# Variants of a nanobody against pyrroline-5-carboxylate reductase

The starting design was a 118-residue nanobody modelled against pyrroline-5-carboxylate reductase from Bacillota. It sat across a patch of helices and loops, touching them with CDR2, CDR3 and one face of its framework.

Target sequence, possibly one domain of the enzyme: MAGRILFIGAGAMGGAILRGAVANRLVEPQAVYVLVKTEASAAAWREELNVNAGTELPDIKEISTVVWAVKPQVLPEVLPKLKNLSAGTICLSVAAGITLARLEKAIPQAIWYRAMPNTPVAVGAGLTALTAGTKGNETVTAKLSALFNAIGEAVVCSEVDLERLTAISGSGPGYAFVIMDTLADAGVRLGLTRKVAIKAAAYTLFGAGKMALDTETHPAVLRDQVTSPGGTTIAGIAKMEKEGLRSALQEGVIACYERSLELGKH

Starting nanobody: QVQLQESGGGLVQAGGSLRLSCTTSGFGEIIAMLSWFRQAPGEEREFVGRIYKRTGFARYADSVKGRFTISRDNAKNTFYLQMNSLKTEDTAVYYCAAIGSYFRPSYWGQGTQVTVSS

Backbone model:
Amino acid sequence: MAGRILFIGAGAMGGAILRGAVANRLVEPQAVYVLVKTEASAAAWREELNVNAGTELPDIKEISTVVWAVKPQVLPEVLPKLKNLSAGTICLSVAAGITLARLEKAIPQAIWYRAMPNTPVAVGAGLTALTAGTKGNETVTAKLSALFNAIGEAVVCSEVDLERLTAISGSGPGYAFVIMDTLADAGVRLGLTRKVAIKAAAYTLFGAGKMALDTETHPAVLRDQVTSPGGTTIAGIAKMEKEGLRSALQEGVIACYERSLELGKH
Amino acid sequence: QVQLQESGGGLVQAGGSLRLSCTTSGFGEIIAMLSWFRQAPGEEREFVGRIYKRTGFARYADSVKGRFTISRDNAKNTFYLQMNSLKTEDTAVYYCAAIGSYFRPSYWGQGTQVTVSS
Repeated sequence: MAGRILFIGAGAMGGAILRGAVANRLVEPQAVYVLVKTEASAAAWREELNVNAGTELPDIKEISTVVWAVKPQVLPEVLPKLKNLSAGTICLSVAAGITLARLEKAIPQAIWYRAMPNTPVAVGAGLTALTAGTKGNETVTAKLSALFNAIGEAVVCSEVDLERLTAISGSGPGYAFVIMDTLADAGVRLGLTRKVAIKAAAYTLFGAGKMALDTETHPAVLRDQVTSPGGTTIAGIAKMEKEGLRSALQEGVIACYERSLELGKH
Repeated sequence: QVQLQESGGGLVQAGGSLRLSCTTSGFGEIIAMLSWFRQAPGEEREFVGRIYKRTGFARYADSVKGRFTISRDNAKNTFYLQMNSLKTEDTAVYYCAAIGSYFRPSYWGQGTQVTVSS
């Protein structure tokens, strides 16, 4: 990333993006500015990453990119403070539910994007939905995609699809941890130690995901490939389907999506 | 105390192949990922690919997917970038990096030049 980048907020998600950007040398630490609420947080970021962290806005005239990483309920309070950003400043919001239309209304001269990363970006295995505002262009999209491709996979999409993907990839790590814990409990019921059961569950989900991504094969085909006639795998799958696994997952994702729409209205 | 050294760069004709090596003093338990990056003159640094130490999971930038492969030899503390079907656009300084699970810590080599002639 050329020029100076300002992070507004550096909580769990903003911090993961910030760490990833510096660790992958996509930005020089001296070109990075971080605005946080407390001096204790600012000092911690300066010590960890050697970045320009503080509690006061820097001179915004030299900022080429702003990452808005505060919670959605805080964003309306902070947007007016930067309404005088230079025309053509790149603004990237990771705030859930705050639309491009609202962001562009607040600072119309900026080049607005929204991103919805997920928590595995912290370990370089995230998926980030990325969508351009009306002033977006291929050059800026490529720059922002490169940032998120260094901490996972970037998917460029419409704003409508960004909201839909959030219910899968945004909250999906939560669902995956519930599934992982459930598999581990089943293993303990069968007589495994908790430690072994957790490791088996984690590697099973990881391996299945890796196969799907590496082969680009439909999951139903992959599922069929791991079953044999009258075998244990098909018996287990049949019981899970009888117990309603497919409906539980679908309805859970839909409930998450519907809740995200409710939060965006306020 | 992880130290990284790239090697294997050089001049190669378009369509050819080259294998880069990244040798480390050790990966330790705090290192989770080995990544390759590249930077052409006047351009921003570009992610090329990454492999996870424990699982062998690898992913690649779209620009190199299908042409480049990352592998490792734990016994030699060495990671490789196999570059096939090279294009002039692949001309850059290539860097390896060893990175912790939460991007902490991050260690970098000094780079090796790859030049692809037409």

Residues are numbered sequentially along each chain, not by an antibody scheme. CDR3 lay against the target around Arg19, Ala23 and Ala122, while CDR2 reached from Gly124 and Glu153 to the helix bearing Phe206. The framework met target residues including Asn24, Arg25 and Asn149. All structures and changes in binding described here were computed, not measured. Each design was made from the best one so far, called the reference, and compared with it.

## CDR3 and the neighbouring CDR2 arginines

The first design carried Arg104Lys in CDR3. Arg104 formed a salt bridge with target Glu48 and packed against both Glu48 and the like-charged Arg19. The substitution was predicted to leave affinity about the same. Lysine kept the salt bridge and packing with Glu48 but no longer touched Arg19, suggesting that either positive side chain could serve here. The reference kept its arginine.

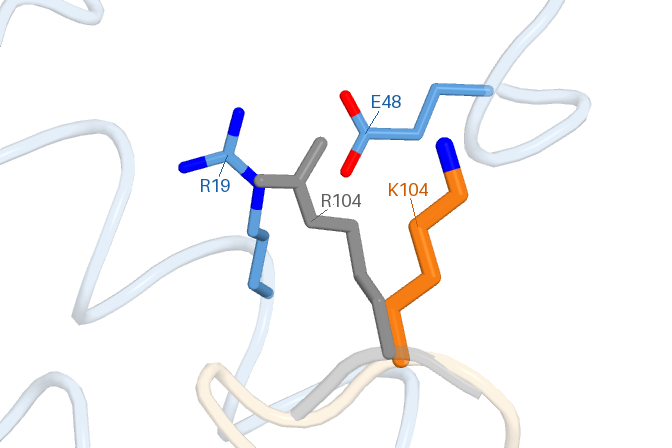
Arg104Lys beside target Arg19 and Glu48, with the old side chain gray, the new one orange and target residues blue. The close-ups each come from a single predicted structure, whose polar contacts are dashed; only those that persist from model to model count as bonds in the text.

Arg54Lys in CDR2 was paired with Tyr102Gly in CDR3. Arg54 only grazed target Tyr203, whereas Tyr102 rested on target Ala122 and Val123. With both substitutions, binding would probably be severely compromised. No reliable bound arrangement emerged. Glycine removes an aromatic cover from a hydrophobic patch and loosens the backbone, a plausible cause, although neither substitution was tried alone.

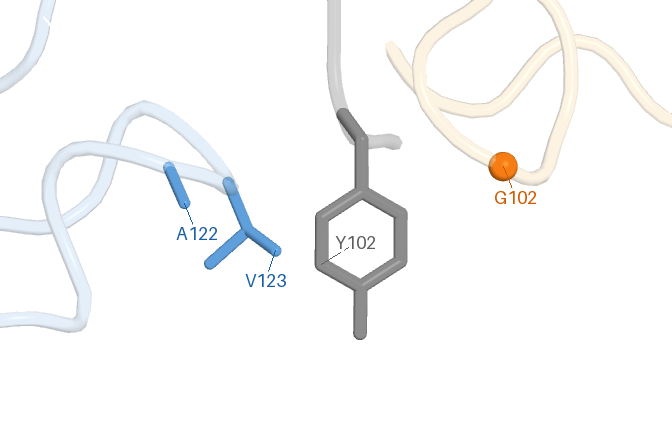
Tyr102Gly overlaid on the reference pose, near target Ala122 and Val123.

Next came Arg50His in CDR2 with Ile99Glu in CDR3. Arg50 hydrogen-bonded to target Asn24 and the backbone of Ala150, while Ile99 lightly brushed target Ala23 and Asn24. The predicted outcome was a large loss of affinity. The nanobody could not be placed with confidence. Histidine may have been too short to span the arginine's partners, and glutamate may have brought an unpaired charge to the interface.

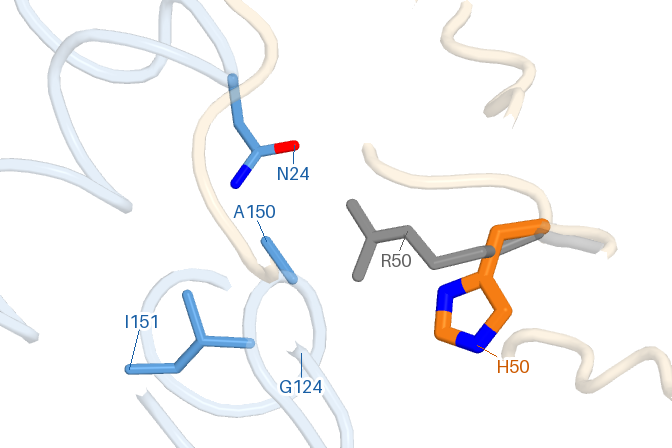
Arg50His overlaid on the reference pose, with target Asn24, Gly124, Ala150 and Ile151.

## Around target Gly124 and Asn24

Tyr52Trp changed a CDR2 residue that packed on target Gly124 and hydrogen-bonded to its backbone. The substitution boosted predicted affinity. Tryptophan still lay on Gly124 but bonded to the backbone of target Val123 instead, and binder Phe103 gained contact with target Asn24. The broader indole, with its own hydrogen-bond donor, probably fitted this stretch of backbone better. This design became the reference.

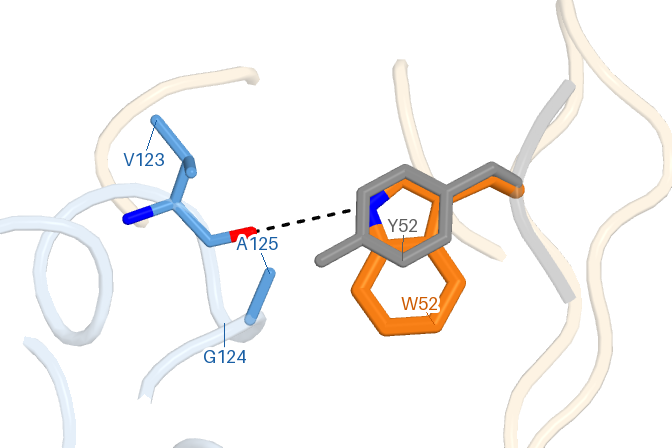
Tyr52Trp beside target Val123, Gly124 and Ala125.

Arg50Lys replaced only the arginine linking target Asn24 and Ala150. With lysine there, binding would probably be greatly weakened. The model offered no dependable pose. Since the charge was preserved, the position seemed to need arginine's reach and its flat guanidinium group, which can donate hydrogen bonds to separate partners.

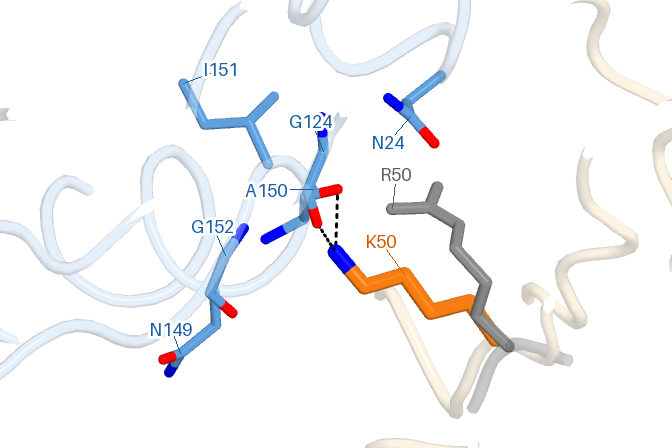
Arg50Lys among target Asn24, Gly124 and Asn149 through Gly152.

Ser106Trp altered a CDR3 serine that sat against target Ala23 and hydrogen-bonded to its backbone. The prediction was a steep loss of affinity, with no well-defined complex. Tryptophan lacks the serine hydroxyl and was probably too bulky for such a close approach to the helix.

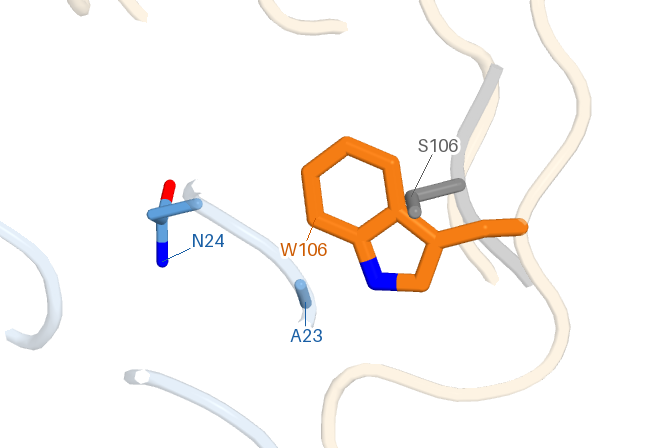
Ser106Trp next to target Ala23 and Asn24.

## Aromatic and charged contacts of CDR2 and CDR3

Phe57Lys replaced a CDR2 ring that packed against target Phe206 and Lys210. The substitution sharply compromised computed affinity, and the binding position became uncertain. It likely exchanged favourable aromatic packing for repulsion from the target's lysine.

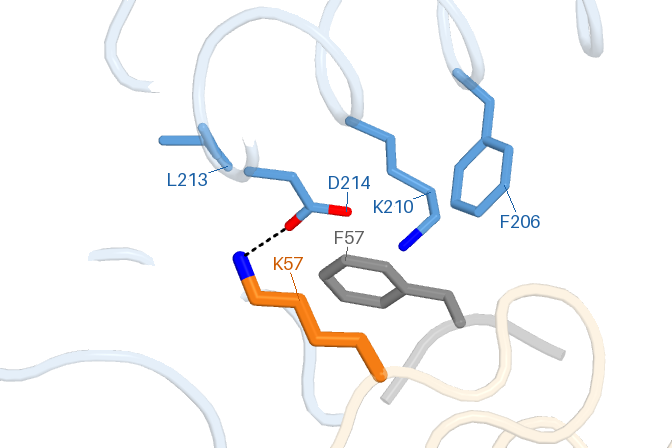
Phe57Lys facing target Phe206, Lys210, Leu213 and Asp214.

Ala58Leu in CDR2 accompanied Phe103Ser in CDR3. Ala58 had only marginal contact with target Lys210 and Asp214. Phe103 nestled among target Arg19, Gly20, Ala23, Asn24, Ala122 through Gly124, and Ile151. With this pair, binding would be expected to suffer badly. No convincing pose remained. Serine would leave the phenylalanine's pocket largely empty, though crowding by leucine could also have contributed.

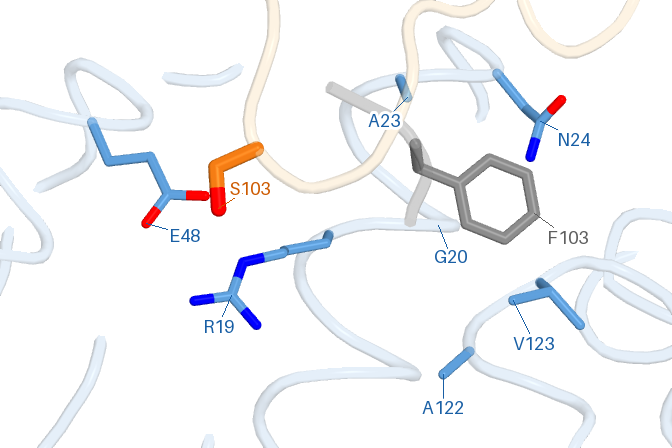
Phe103Ser overlaid on the reference pose, with target residues including Arg19, Ala23, Asn24 and Ala122.

Another design combined Arg50Tyr and Tyr102Lys, changing the arginine bonded to target Asn24 and Ala150 and the ring lying on target Ala122 and Val123. The computed outcome was a major loss of affinity. There was no trustworthy structure to inspect. Tyrosine probably could not reproduce the arginine's bonds, and lysine may have suited the nonpolar patch poorly, but their effects could not be separated.

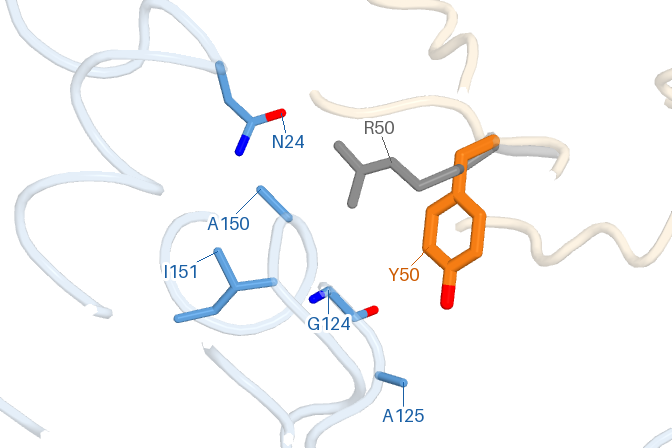
Arg50Tyr overlaid on the reference pose, near target Asn24, Gly124, Ala125, Ala150 and Ile151.

Arg104Phe returned to the CDR3 residue that touched target Arg19 and paired with Glu48. The substitution was predicted to reduce affinity greatly, leaving the bound orientation unresolved. Because lysine had been tolerated here, loss of the positive partner for Glu48 was a likely reason, perhaps compounded by the ring's rigid shape.

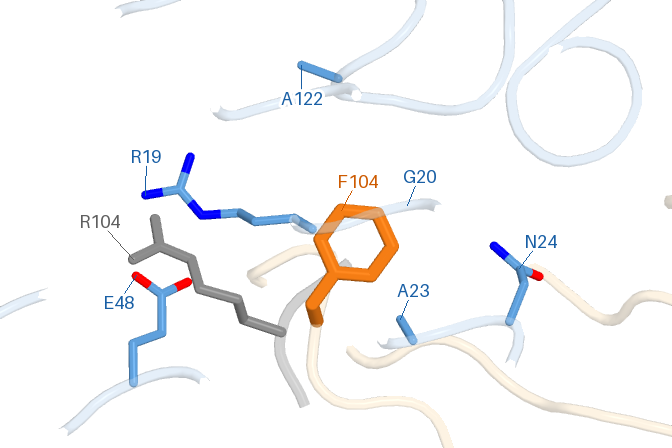
Arg104Phe with target residues including Arg19, Ala23 and Glu48.

Arg59Pro was combined with Phe103Leu. Arg59 in CDR2 formed a salt bridge with target Glu153, and packed on Asn149 and Gly152 while hydrogen-bonding to their backbones. Phe103 filled the pocket around target Ala23 and Ala122. If both were substituted, binding would probably be much poorer. The complex could not be modelled reliably. Proline offers none of those side-chain bonds and may have distorted the backbone, while leucine may have underfilled the pocket.

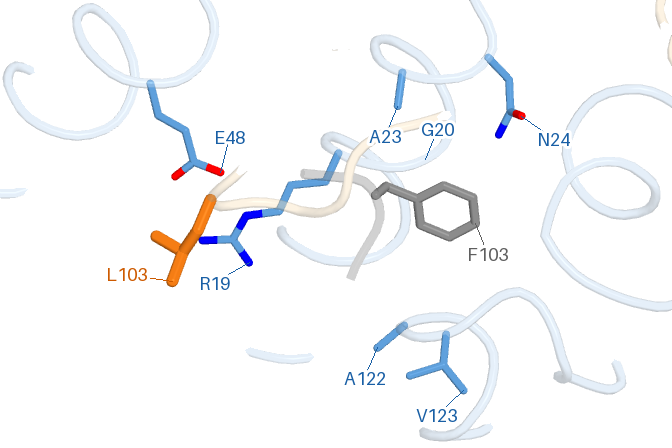
Phe103Leu overlaid on the reference pose, among target residues including Gly20, Ala23, Ala122 and Val123.

## Beside target Lys210

Ala58Thr came with Ser101Pro. Ala58 just reached target Lys210 and Asp214, and Ser101 in CDR3 had no lasting target contact. The predicted outcome was a gain of affinity. Thr58 hydrogen-bonded to Lys210 through both backbone and side chain, while Pro101 made no consistent contact. The new bonds, a stiffer CDR3, or both may have helped. The two substitutions joined Trp52 in the reference.

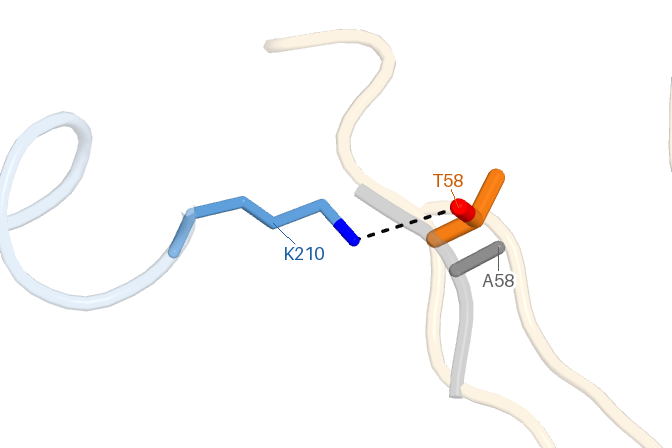
Ala58Thr beside target Lys210.

Phe57Arg and Arg59Leu changed the ring on target Phe206 and Lys210 and the arginine bonded to target Asn149, Gly152 and Glu153. The pair heavily compromised modelled affinity, and no clear pose was found. Positive charge had been removed beside a glutamate and added beside a lysine, and either change could have been costly.

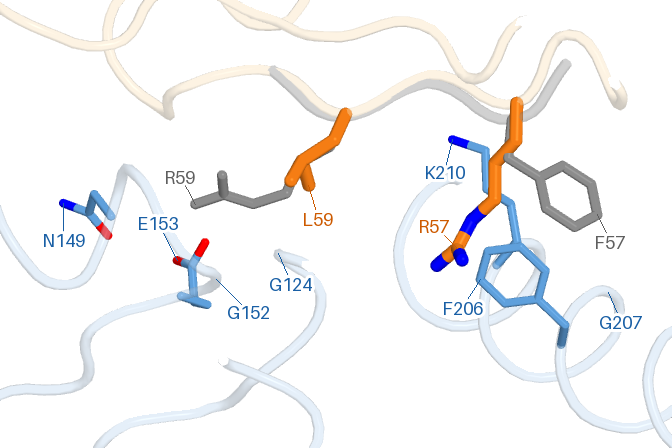
Phe57Arg and Arg59Leu overlaid on the reference pose, with target residues including Glu153, Phe206 and Lys210.

## The loop periphery and the CDR2 face

Gly28Thr in CDR1 was paired with Pro105Thr in CDR3. Neither original residue touched the target consistently. With these substitutions, binding would probably be greatly improved. Neither threonine made a stable contact, and binder Arg104 lost its packing on target Glu48 while keeping the salt bridge. The contacts did not explain the gain, though a change in loop shape was possible. This design became the reference.

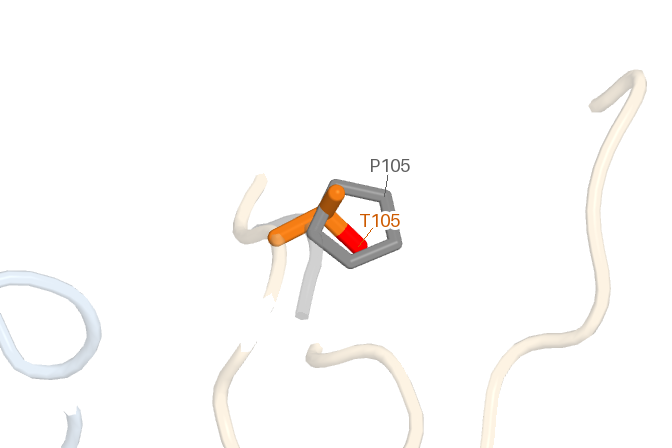
Pro105Thr, with no target residue close enough to be drawn.

Thr55Ile and Arg59Val both lay in CDR2. Thr55 rested against target Tyr203 and Phe206, and Arg59 engaged target Asn149, Gly152 and Glu153. The prediction was a loss of affinity. Ile55 retained the same aromatic neighbours, but Val59 had no persistent target contact. The missing arginine bonds were the likelier cause, although the pairing left this unproven.

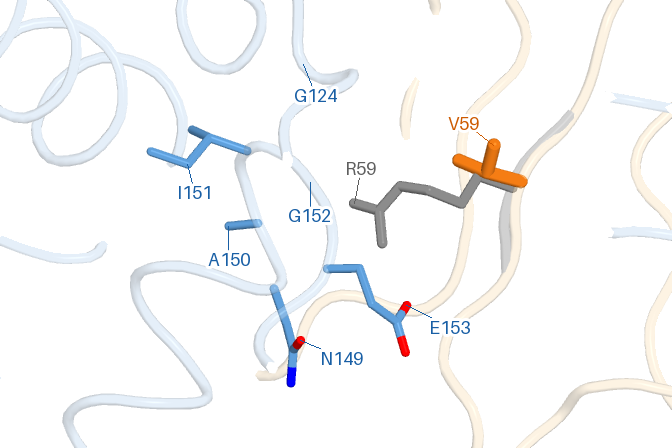
Arg59Val near target Gly124 and Asn149 through Glu153.

Arg50Tyr with Phe57Val altered the link to target Asn24 and Ala150 and the ring against target Phe206 and Lys210. These substitutions lowered predicted affinity severely. Tyr50 bonded to the backbone of target Gly124 instead, and binder Trp52 lost its hydrogen bond to target Val123. Val57 kept the phenylalanine's partners with a smaller side chain. Rearranged hydrogen bonding and thinner packing may both have mattered, and the reference was retained.

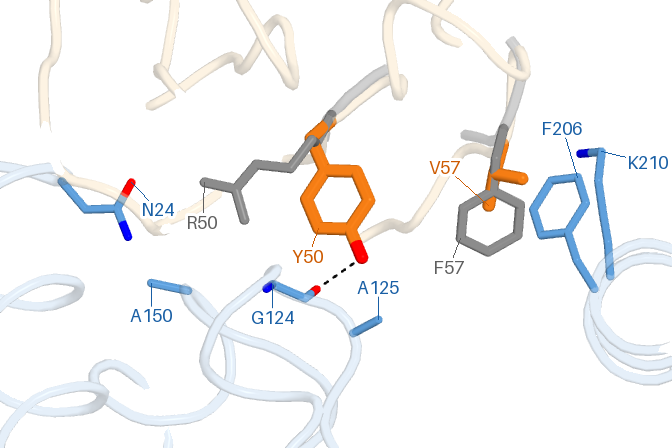
Arg50Tyr and Phe57Val with target residues including Asn24, Gly124, Ala150, Phe206 and Lys210.

## The whole interface

The best design carried Gly28Thr, Tyr52Trp, Ala58Thr, Ser101Pro and Pro105Thr. It was predicted to bind far better than the start, with a confidently modelled interface. The bonds from Thr58 to target Lys210 were not among its steady contacts, so their importance remained uncertain.

Best sequence: QVQLQESGGGLVQAGGSLRLSCTTSGFTEIIAMLSWFRQAPGEEREFVGRIWKRTGFTRYADSVKGRFTISRDNAKNTFYLQMNSLKTEDTAVYYCAAIGPYFRTSYWGQGTQVTVSS

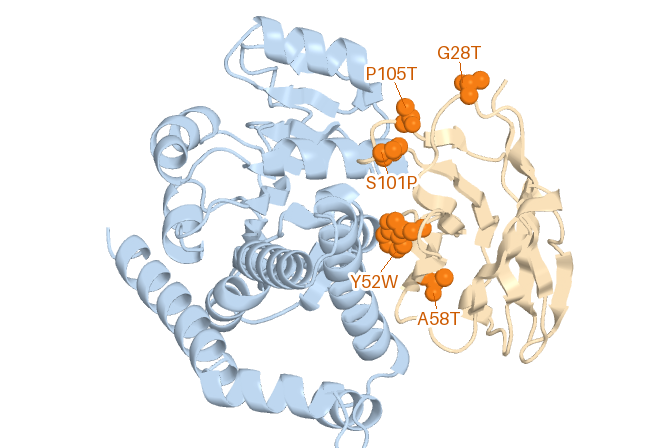
The whole final complex, with the target pale blue, the binder pale orange and side chains that differ from the start shown as orange spheres.

The predictions favoured a binder with aromatic side chains at several sites: Trp52 on target Gly124, Phe57 against Phe206 and Lys210, Tyr102 over Ala122 and Val123, and Phe103 in the pocket around Ala23. Among polar contacts, they favoured Arg50 bridging target Asn24 and Ala150, Arg59 beside Glu153, arginine or lysine at 104 for Glu48, and a small serine at 106 against Ala23. Support for binder positions 59, 102 and 103 came only from paired substitutions, as did that for Thr58 with Pro101 and Thr28 with Thr105.

The predictions argued against replacing binder Arg50, even with lysine, and against positive charge at 57, an uncharged ring at 104 or bulk at 106. More tentatively, they also disfavoured giving up Arg59 or the aromatic rings at 102 and 103.